A site that sets aliphatic side chains among carboxylates, hydroxyls and a lysine asks a binder to cover nonpolar surface without stranding the polar groups beside it. The target here, a LuxR family transcriptional regulator from Actinomycetes, presents such a site to a helical minibinder of 64 residues. All structures and outcomes below are computational predictions, untested by experiment.

Target sequence: MSTQDASSPRTTRIIIVDDDPIVREVLTTALGSETDIEVIATAANGAEAVDVVHARTVDVVLMDVQMPVLDGVAATSRILALGGGTRVLLLTTFDDDSFLDGGLAAGASGFLLKTTPPERIAEAIRTVRAGGKVLSPGPTSRVLDRYVRGQSPRVASTEDLDLSEREQEVLRLLCQARTNHQIARRMNIADTTVKTHVSSIMRKMGVGNRLEIVVEAHRRGLGG

Starting binder sequence: MSLEEVMERIVEAKSLEELRSLREEFKELRASMSPEEFSEIIREQIAENREDFYEKFMLFLQLQ

The two are predicted to dock like this:
Amino acid sequence: MSTQDASSPRTTRIIIVDDDPIVREVLTTALGSETDIEVIATAANGAEAVDVVHARTVDVVLMDVQMPVLDGVAATSRILALGGGTRVLLLTTFDDDSFLDGGLAAGASGFLLKTTPPERIAEAIRTVRAGGKVLSPGPTSRVLDRYVRGQSPRVASTEDLDLSEREQEVLRLLCQARTNHQIARRMNIADTTVKTHVSSIMRKMGVGNRLEIVVEAHRRGLGG
Amino acid sequence: MSLEEVMERIVEAKSLEELRSLREEFKELRASMSPEEFSEIIREQIAENREDFYEKFMLFLQLQ
Repeated sequence: MSTQDASSPRTTRIIIVDDDPIVREVLTTALGSETDIEVIATAANGAEAVDVVHARTVDVVLMDVQMPVLDGVAATSRILALGGGTRVLLLTTFDDDSFLDGGLAAGASGFLLKTTPPERIAEAIRTVRAGGKVLSPGPTSRVLDRYVRGQSPRVASTEDLDLSEREQEVLRLLCQARTNHQIARRMNIADTTVKTHVSSIMRKMGVGNRLEIVVEAHRRGLGG
Repeated sequence: MSLEEVMERIVEAKSLEELRSLREEFKELRASMSPEEFSEIIREQIAENREDFYEKFMLFLQLQ
């Protein structure tokens, strides 16, 4: 088989890895309109993903971080250890940032929110296949603003929440979709300190997860 | 309700509480159809590009 064929762009071969079969179906369908991208398989967990990459030519893995059996961080490490040039792009929610620090340390080429529009996911796939990094989630604030509008007004200031200066900075960066690792680097503090601040913010805002932090911040006029 | 009607309500929802209220009905409807039927409906909804269907539906799935 000749490896000297010049130049023609080839279809980017990807797999989608997520423990939710509905997410796999929706992502496959959404990316199906991209003529230069082919979803060649899906996997329900990290172990299945490693098996597919071992057995087949895969350019990019879209990898959910929190999965049973073998999570996305462990799967990233194992895929890269195979040495075949496969790149990993992590998919995450606002609530699931603890695995992102490990995934980036394991060598992932970047991350996106699962709500990232399909055309921007496709752009990220092209970027990482070309050797680039994608470290910013796509914007979802317009969608969240619609949901905030349906709720009762709240006090419009972080000062009413008794947030410390550190917590106010962390909140601002969370609303910019920064990971805990990115926040830690920007603030020159430990990743674990960022986690402590996020937990404190959740408690003070009366919310139970990171997505709710962003929604509540938008309701207060702080997100944008 | 049909799956299309539930999806329309997901797109039109004005609060996270409304989205959560649709969860069980969606699960029952999805369980009652084949993957092929589901994928066709999803493809049609994405092609219509109604009010950021993809983004709103993916948010809905995360609230489970």

Each variant is made from and compared with the incumbent, the best design so far, which is initially the starting binder. Changes are carried forward only where stated.

Engineered into the incumbent, Tyr54→Leu is predicted to loosen binding. The tyrosine, in binder helix 4, lies against target Val26, Leu27, Ala30, Pro117 and Pro118 and hydrogen-bonds to the backbone of Lys114. Leucine retains only Pro118, suggesting that it cannot span this patch as a ring does.

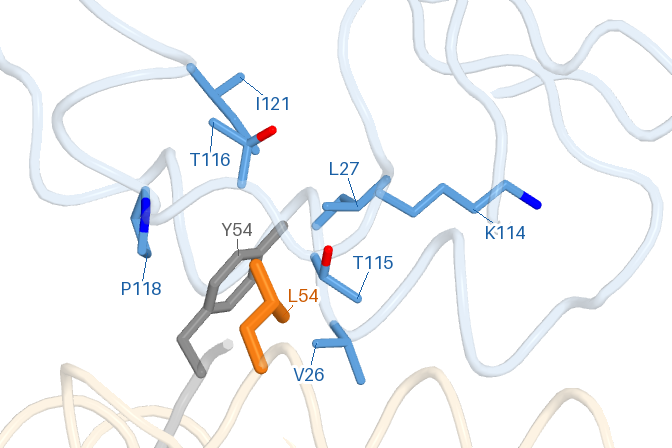
Tyr54→Leu, with the old side chain in gray, the new one in orange, and target residues including Val26, Lys114 and Pro118 in blue. Each close-up shows one of several predicted models, with close polar atoms joined by dashes; the text follows the consensus of the predictions, so the two can differ.

On this prediction, Ile46→Leu, Met58→Tyr and Leu59→Trp together would make binding much weaker. In the incumbent, Ile46 meets target Ala30, Met58 meets target Val26, Lys114 and Thr115, and Leu59 meets target Tyr147 and Leu211. The variant cannot be placed reliably. The added rings may crowd the interface, but no single change can be blamed.

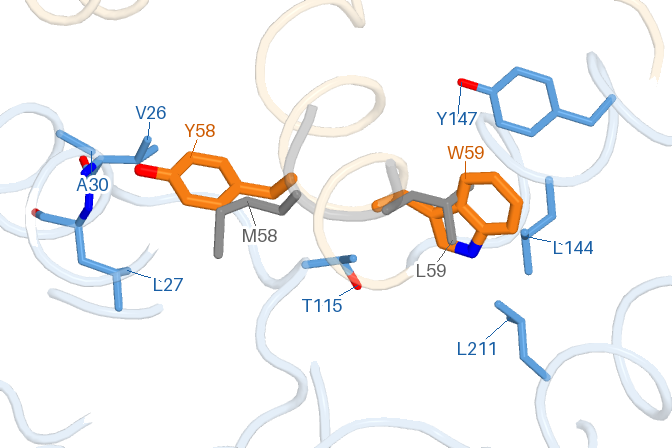
Met58→Tyr and Leu59→Trp, overlaid on the incumbent's pose near target Val26, Thr115 and Tyr147.

Modelled binding after Leu61→Gly is much weaker. Helix 4 loses its contact with target Ile22 and the binder shifts, separating its Phe38 from target Ile22 and its Ile42 from target Val26, although other contacts form. Glycine removes nonpolar surface and tends to destabilize helices, and either effect could contribute.

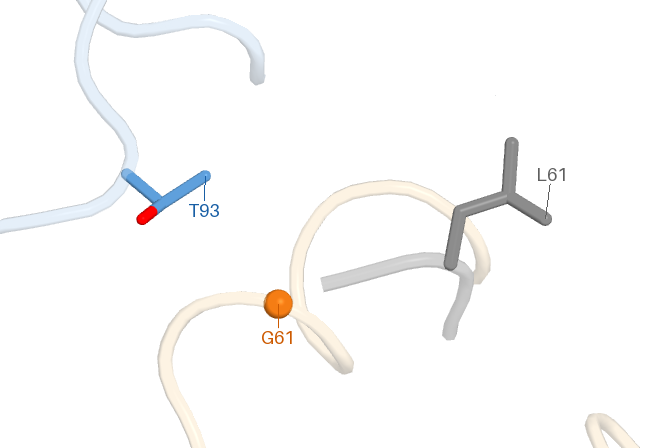
Leu61→Gly near target Thr93, with the old binder overlaid on the new pose.

The variant carrying Tyr54→Ala, Gln62→Ala and Leu63→Phe is computed to be a far worse binder than the incumbent. Binder Ala54 keeps only target Pro118, and Ala62 gives up target Thr93 and merely grazes Thr115. In the binder's terminal loop, Phe63 settles against target Leu211 and Glu212, apparently without offsetting those losses.

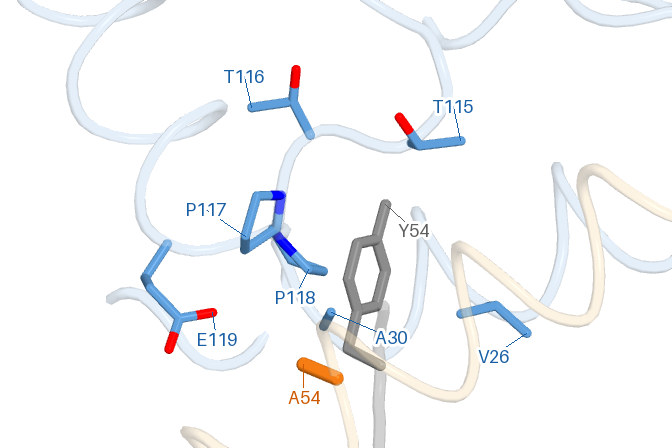
Tyr54→Ala beside target Val26, Ala30, Pro117 and Pro118.

Introduced into the incumbent, Leu16→Val is expected to preserve binding. The shorter side chain in helix 2 still reaches target Val215 and also meets Glu212, so leucine's extra length seems dispensable. The incumbent stays.

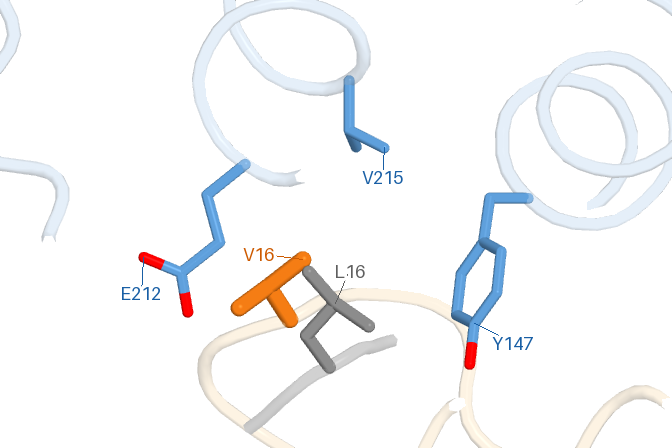
Leu16→Val with target Tyr147, Glu212 and Val215.

On this prediction, Phe57→Glu would make binding much weaker. The helix 4 phenylalanine covers target Val26, and the variant has no dependable pose. Placing a carboxylate against valine plausibly costs both hydrophobic contact and hydration of the charge.

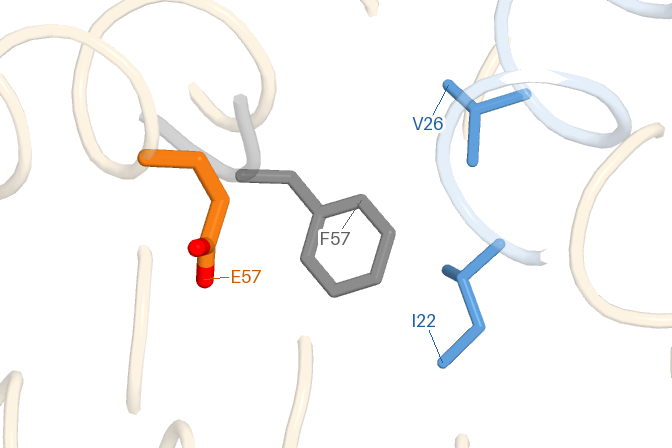
Phe57→Glu, overlaid on the incumbent's pose beside target Ile22 and Val26.

Predicted binding after Arg30→Val, Phe38→Asp and Met58→Ile is far weaker. Binder Arg30 rests on target Ile22 and forms a salt bridge with Glu25, while binder Phe38 covers target Ile22, Glu25 and Val26. Neither replacement holds a steady contact, whereas Ile58 keeps methionine's partners. This points toward the first two changes without isolating either.

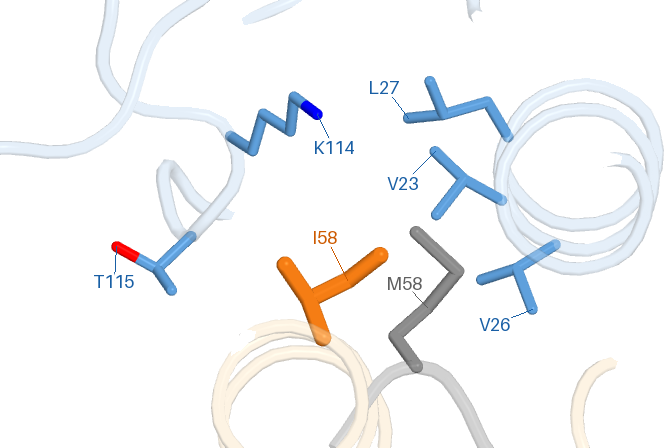
Met58→Ile among target Val26, Lys114 and Thr115.

With Leu16→Ile, Arg43→Val and Tyr54→Ile, the variant is modelled as a far worse binder. The original residues contact target Val215, Thr29 and the patch around Pro118, respectively, and no trustworthy pose shows what replaces those contacts. Loss of the ring may matter, as may placing three β-branched residues in helices.

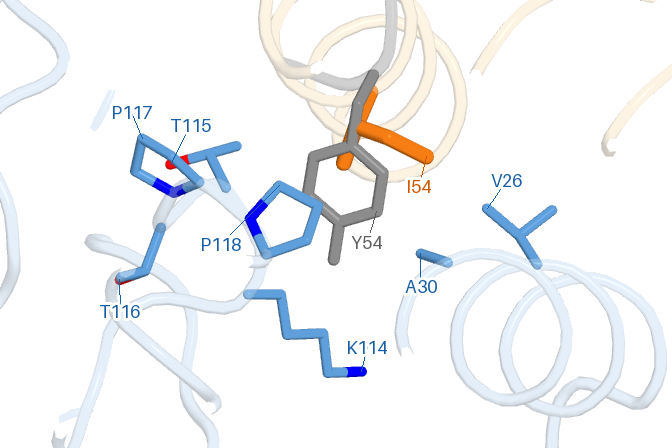
Tyr54→Ile, overlaid on the incumbent's pose near target Val26, Ala30 and Pro118.

Built into the incumbent, Tyr54→Phe is predicted to tighten binding. The ring keeps target Val26, Ala30, Pro117 and Pro118 and adds Thr116, while binder Met58 takes over the contact with target Leu27. The hydrogen bond to target Lys114 disappears, suggesting that the ring is what counts and that the hydroxyl does not repay its burial. This variant becomes the incumbent.

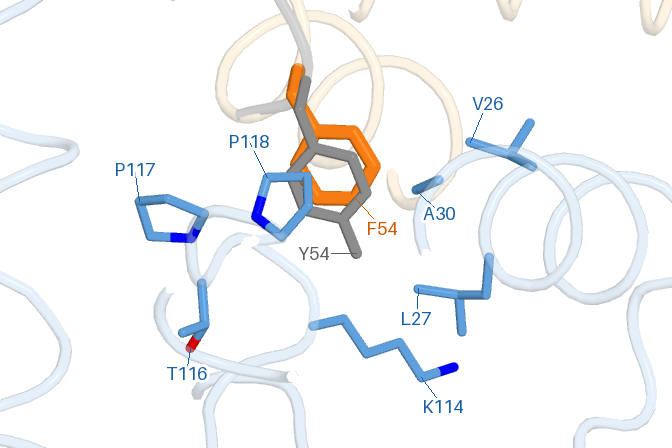
Tyr54→Phe among target Val26, Ala30, Thr116 and Pro118.

By the same calculation, Phe54→Ala, Leu59→Arg and Leu61→Ala would make binding much weaker. The alanines truncate side chains that cover target Ile22 and the patch around Pro118, and arginine puts a charge where leucine meets target Tyr147 and Leu211. Lost nonpolar contact is a likely cause, though the variant's placement is too uncertain to confirm it.

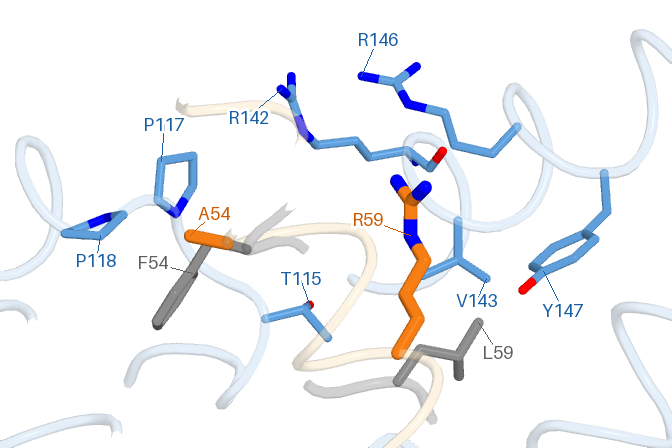
Phe54→Ala and Leu59→Arg, overlaid on the incumbent's pose near target Pro118, Arg146 and Tyr147.

Computed binding after Arg20→Asn is about the same. Helix 2 loses its salt bridge to target Glu212, and asparagine finds no lasting partner. The ion pair seems to contribute little, perhaps because water competes for both charges. The change is not kept.

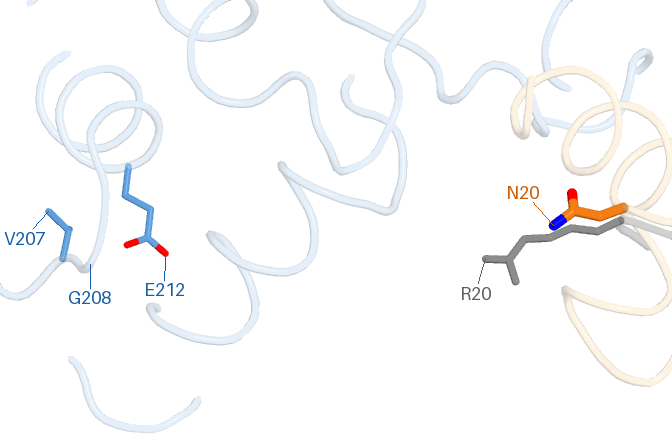
Arg20→Asn near target Val207, Gly208 and Glu212.

The Leu63→His variant is predicted to be about as good a binder as the incumbent. Leucine at this loop position has no stable target contact, and histidine only brushes target Asp95, consistent with a peripheral role. The incumbent is retained.

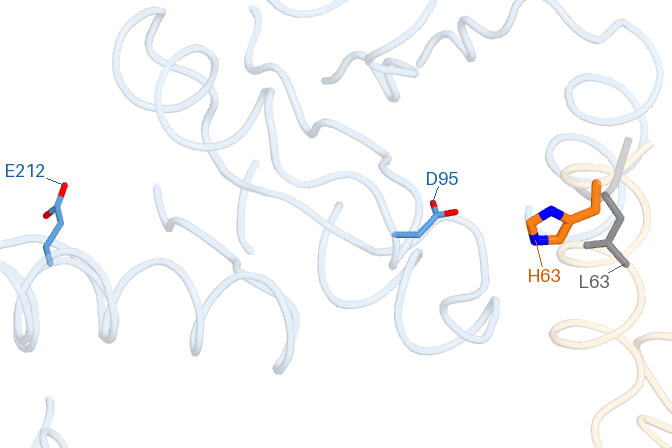
Leu63→His with target Asp95 and Glu212.

Engineered into the incumbent, Phe38→Leu is expected to loosen binding greatly. This helix 3 position keeps target Ile22 but loses Glu25 and Val26, and the salt bridge from binder Arg30 moves from target Glu25 to Asp20. Hydrophobicity alone appears insufficient, and the breadth of the phenyl ring probably matters.

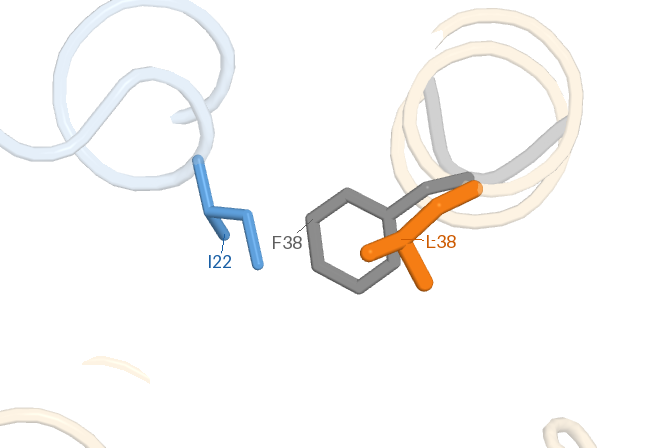
Phe38→Leu beside target Ile22, with the old binder overlaid on the new pose.

On this prediction, Leu16→Val, Lys27→Tyr and Leu59→Lys would make binding stronger. In helix 2, Tyr27 reaches target Ile22 where lysine has no steady partner, and Val16 releases target Val215. Binder position 59 trades target Tyr147 and Leu211 for Thr115. Fuller cover of Ile22 could explain the gain, as could lysine's flexible reach, but their effects are not separated. All three changes enter the incumbent.

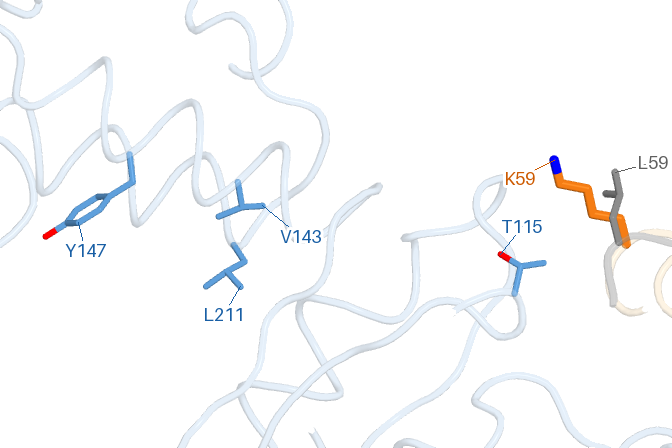
Leu59→Lys with target Thr115, Val143, Tyr147 and Leu211.

Modelled binding after Tyr27→Val, Phe38→Tyr and Gln62→Leu is much weaker. Binder Val27 no longer reaches target Ile22, and Tyr38 retains only target Glu25, possibly because its hydroxyl is ill suited to the nonpolar surface. Binder Leu62 keeps glutamine's contacts with target Thr93 and Lys114, so the first two changes are the likelier causes.

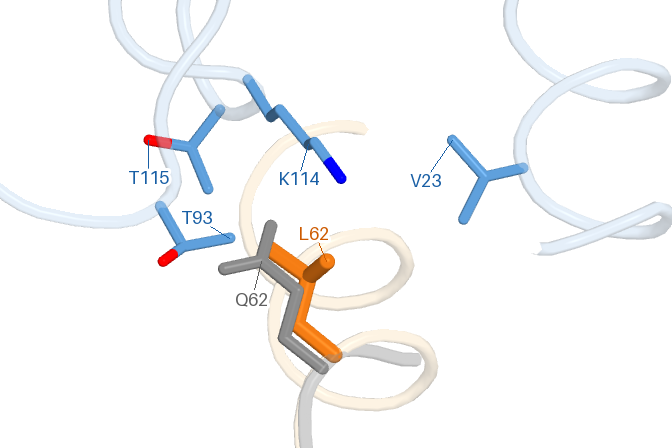
Gln62→Leu near target Val23, Thr93, Lys114 and Thr115.

The best design overall carries Leu16→Val, Lys27→Tyr, Tyr54→Phe and Leu59→Lys. It is predicted to bind far better than the starting binder, through a confidently modelled interface.

Final binder sequence: MSLEEVMERIVEAKSVEELRSLREEFYELRASMSPEEFSEIIREQIAENREDFFEKFMKFLQLQ

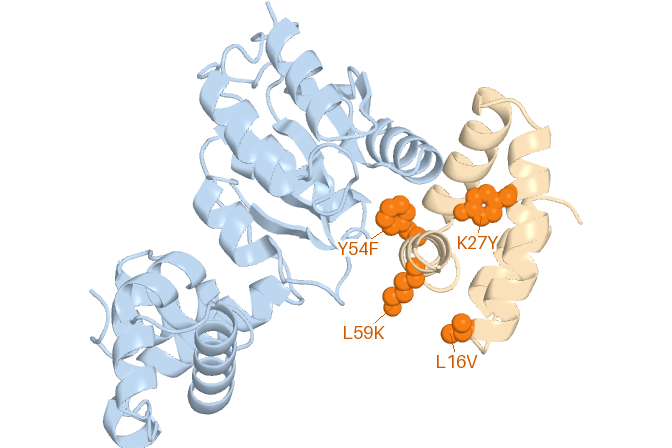
The final complex, with the target in pale blue, the binder in pale orange and the side chains that differ from the start as orange spheres.

The predictions favor broad nonpolar cover of the target helix bearing Ile22, Val26 and Ala30 and of the neighboring stretch from Lys114 to Pro118. On the binder, this means phenylalanine at positions 38, 54 and 57 and a helix-compatible aliphatic residue such as leucine at 61. Binder Tyr27 against target Ile22, Arg30 paired with target Glu25, and Met58 and Lys59 against target Thr115 accompany these, although their evidence comes only from combined changes. Binder positions 16, 20 and 63 tolerate the single substitutions tried. The predictions disfavor leucine in place of the rings at 38 and 54, a hydroxyl on the ring at 54, a carboxylate at 57 and glycine at 61.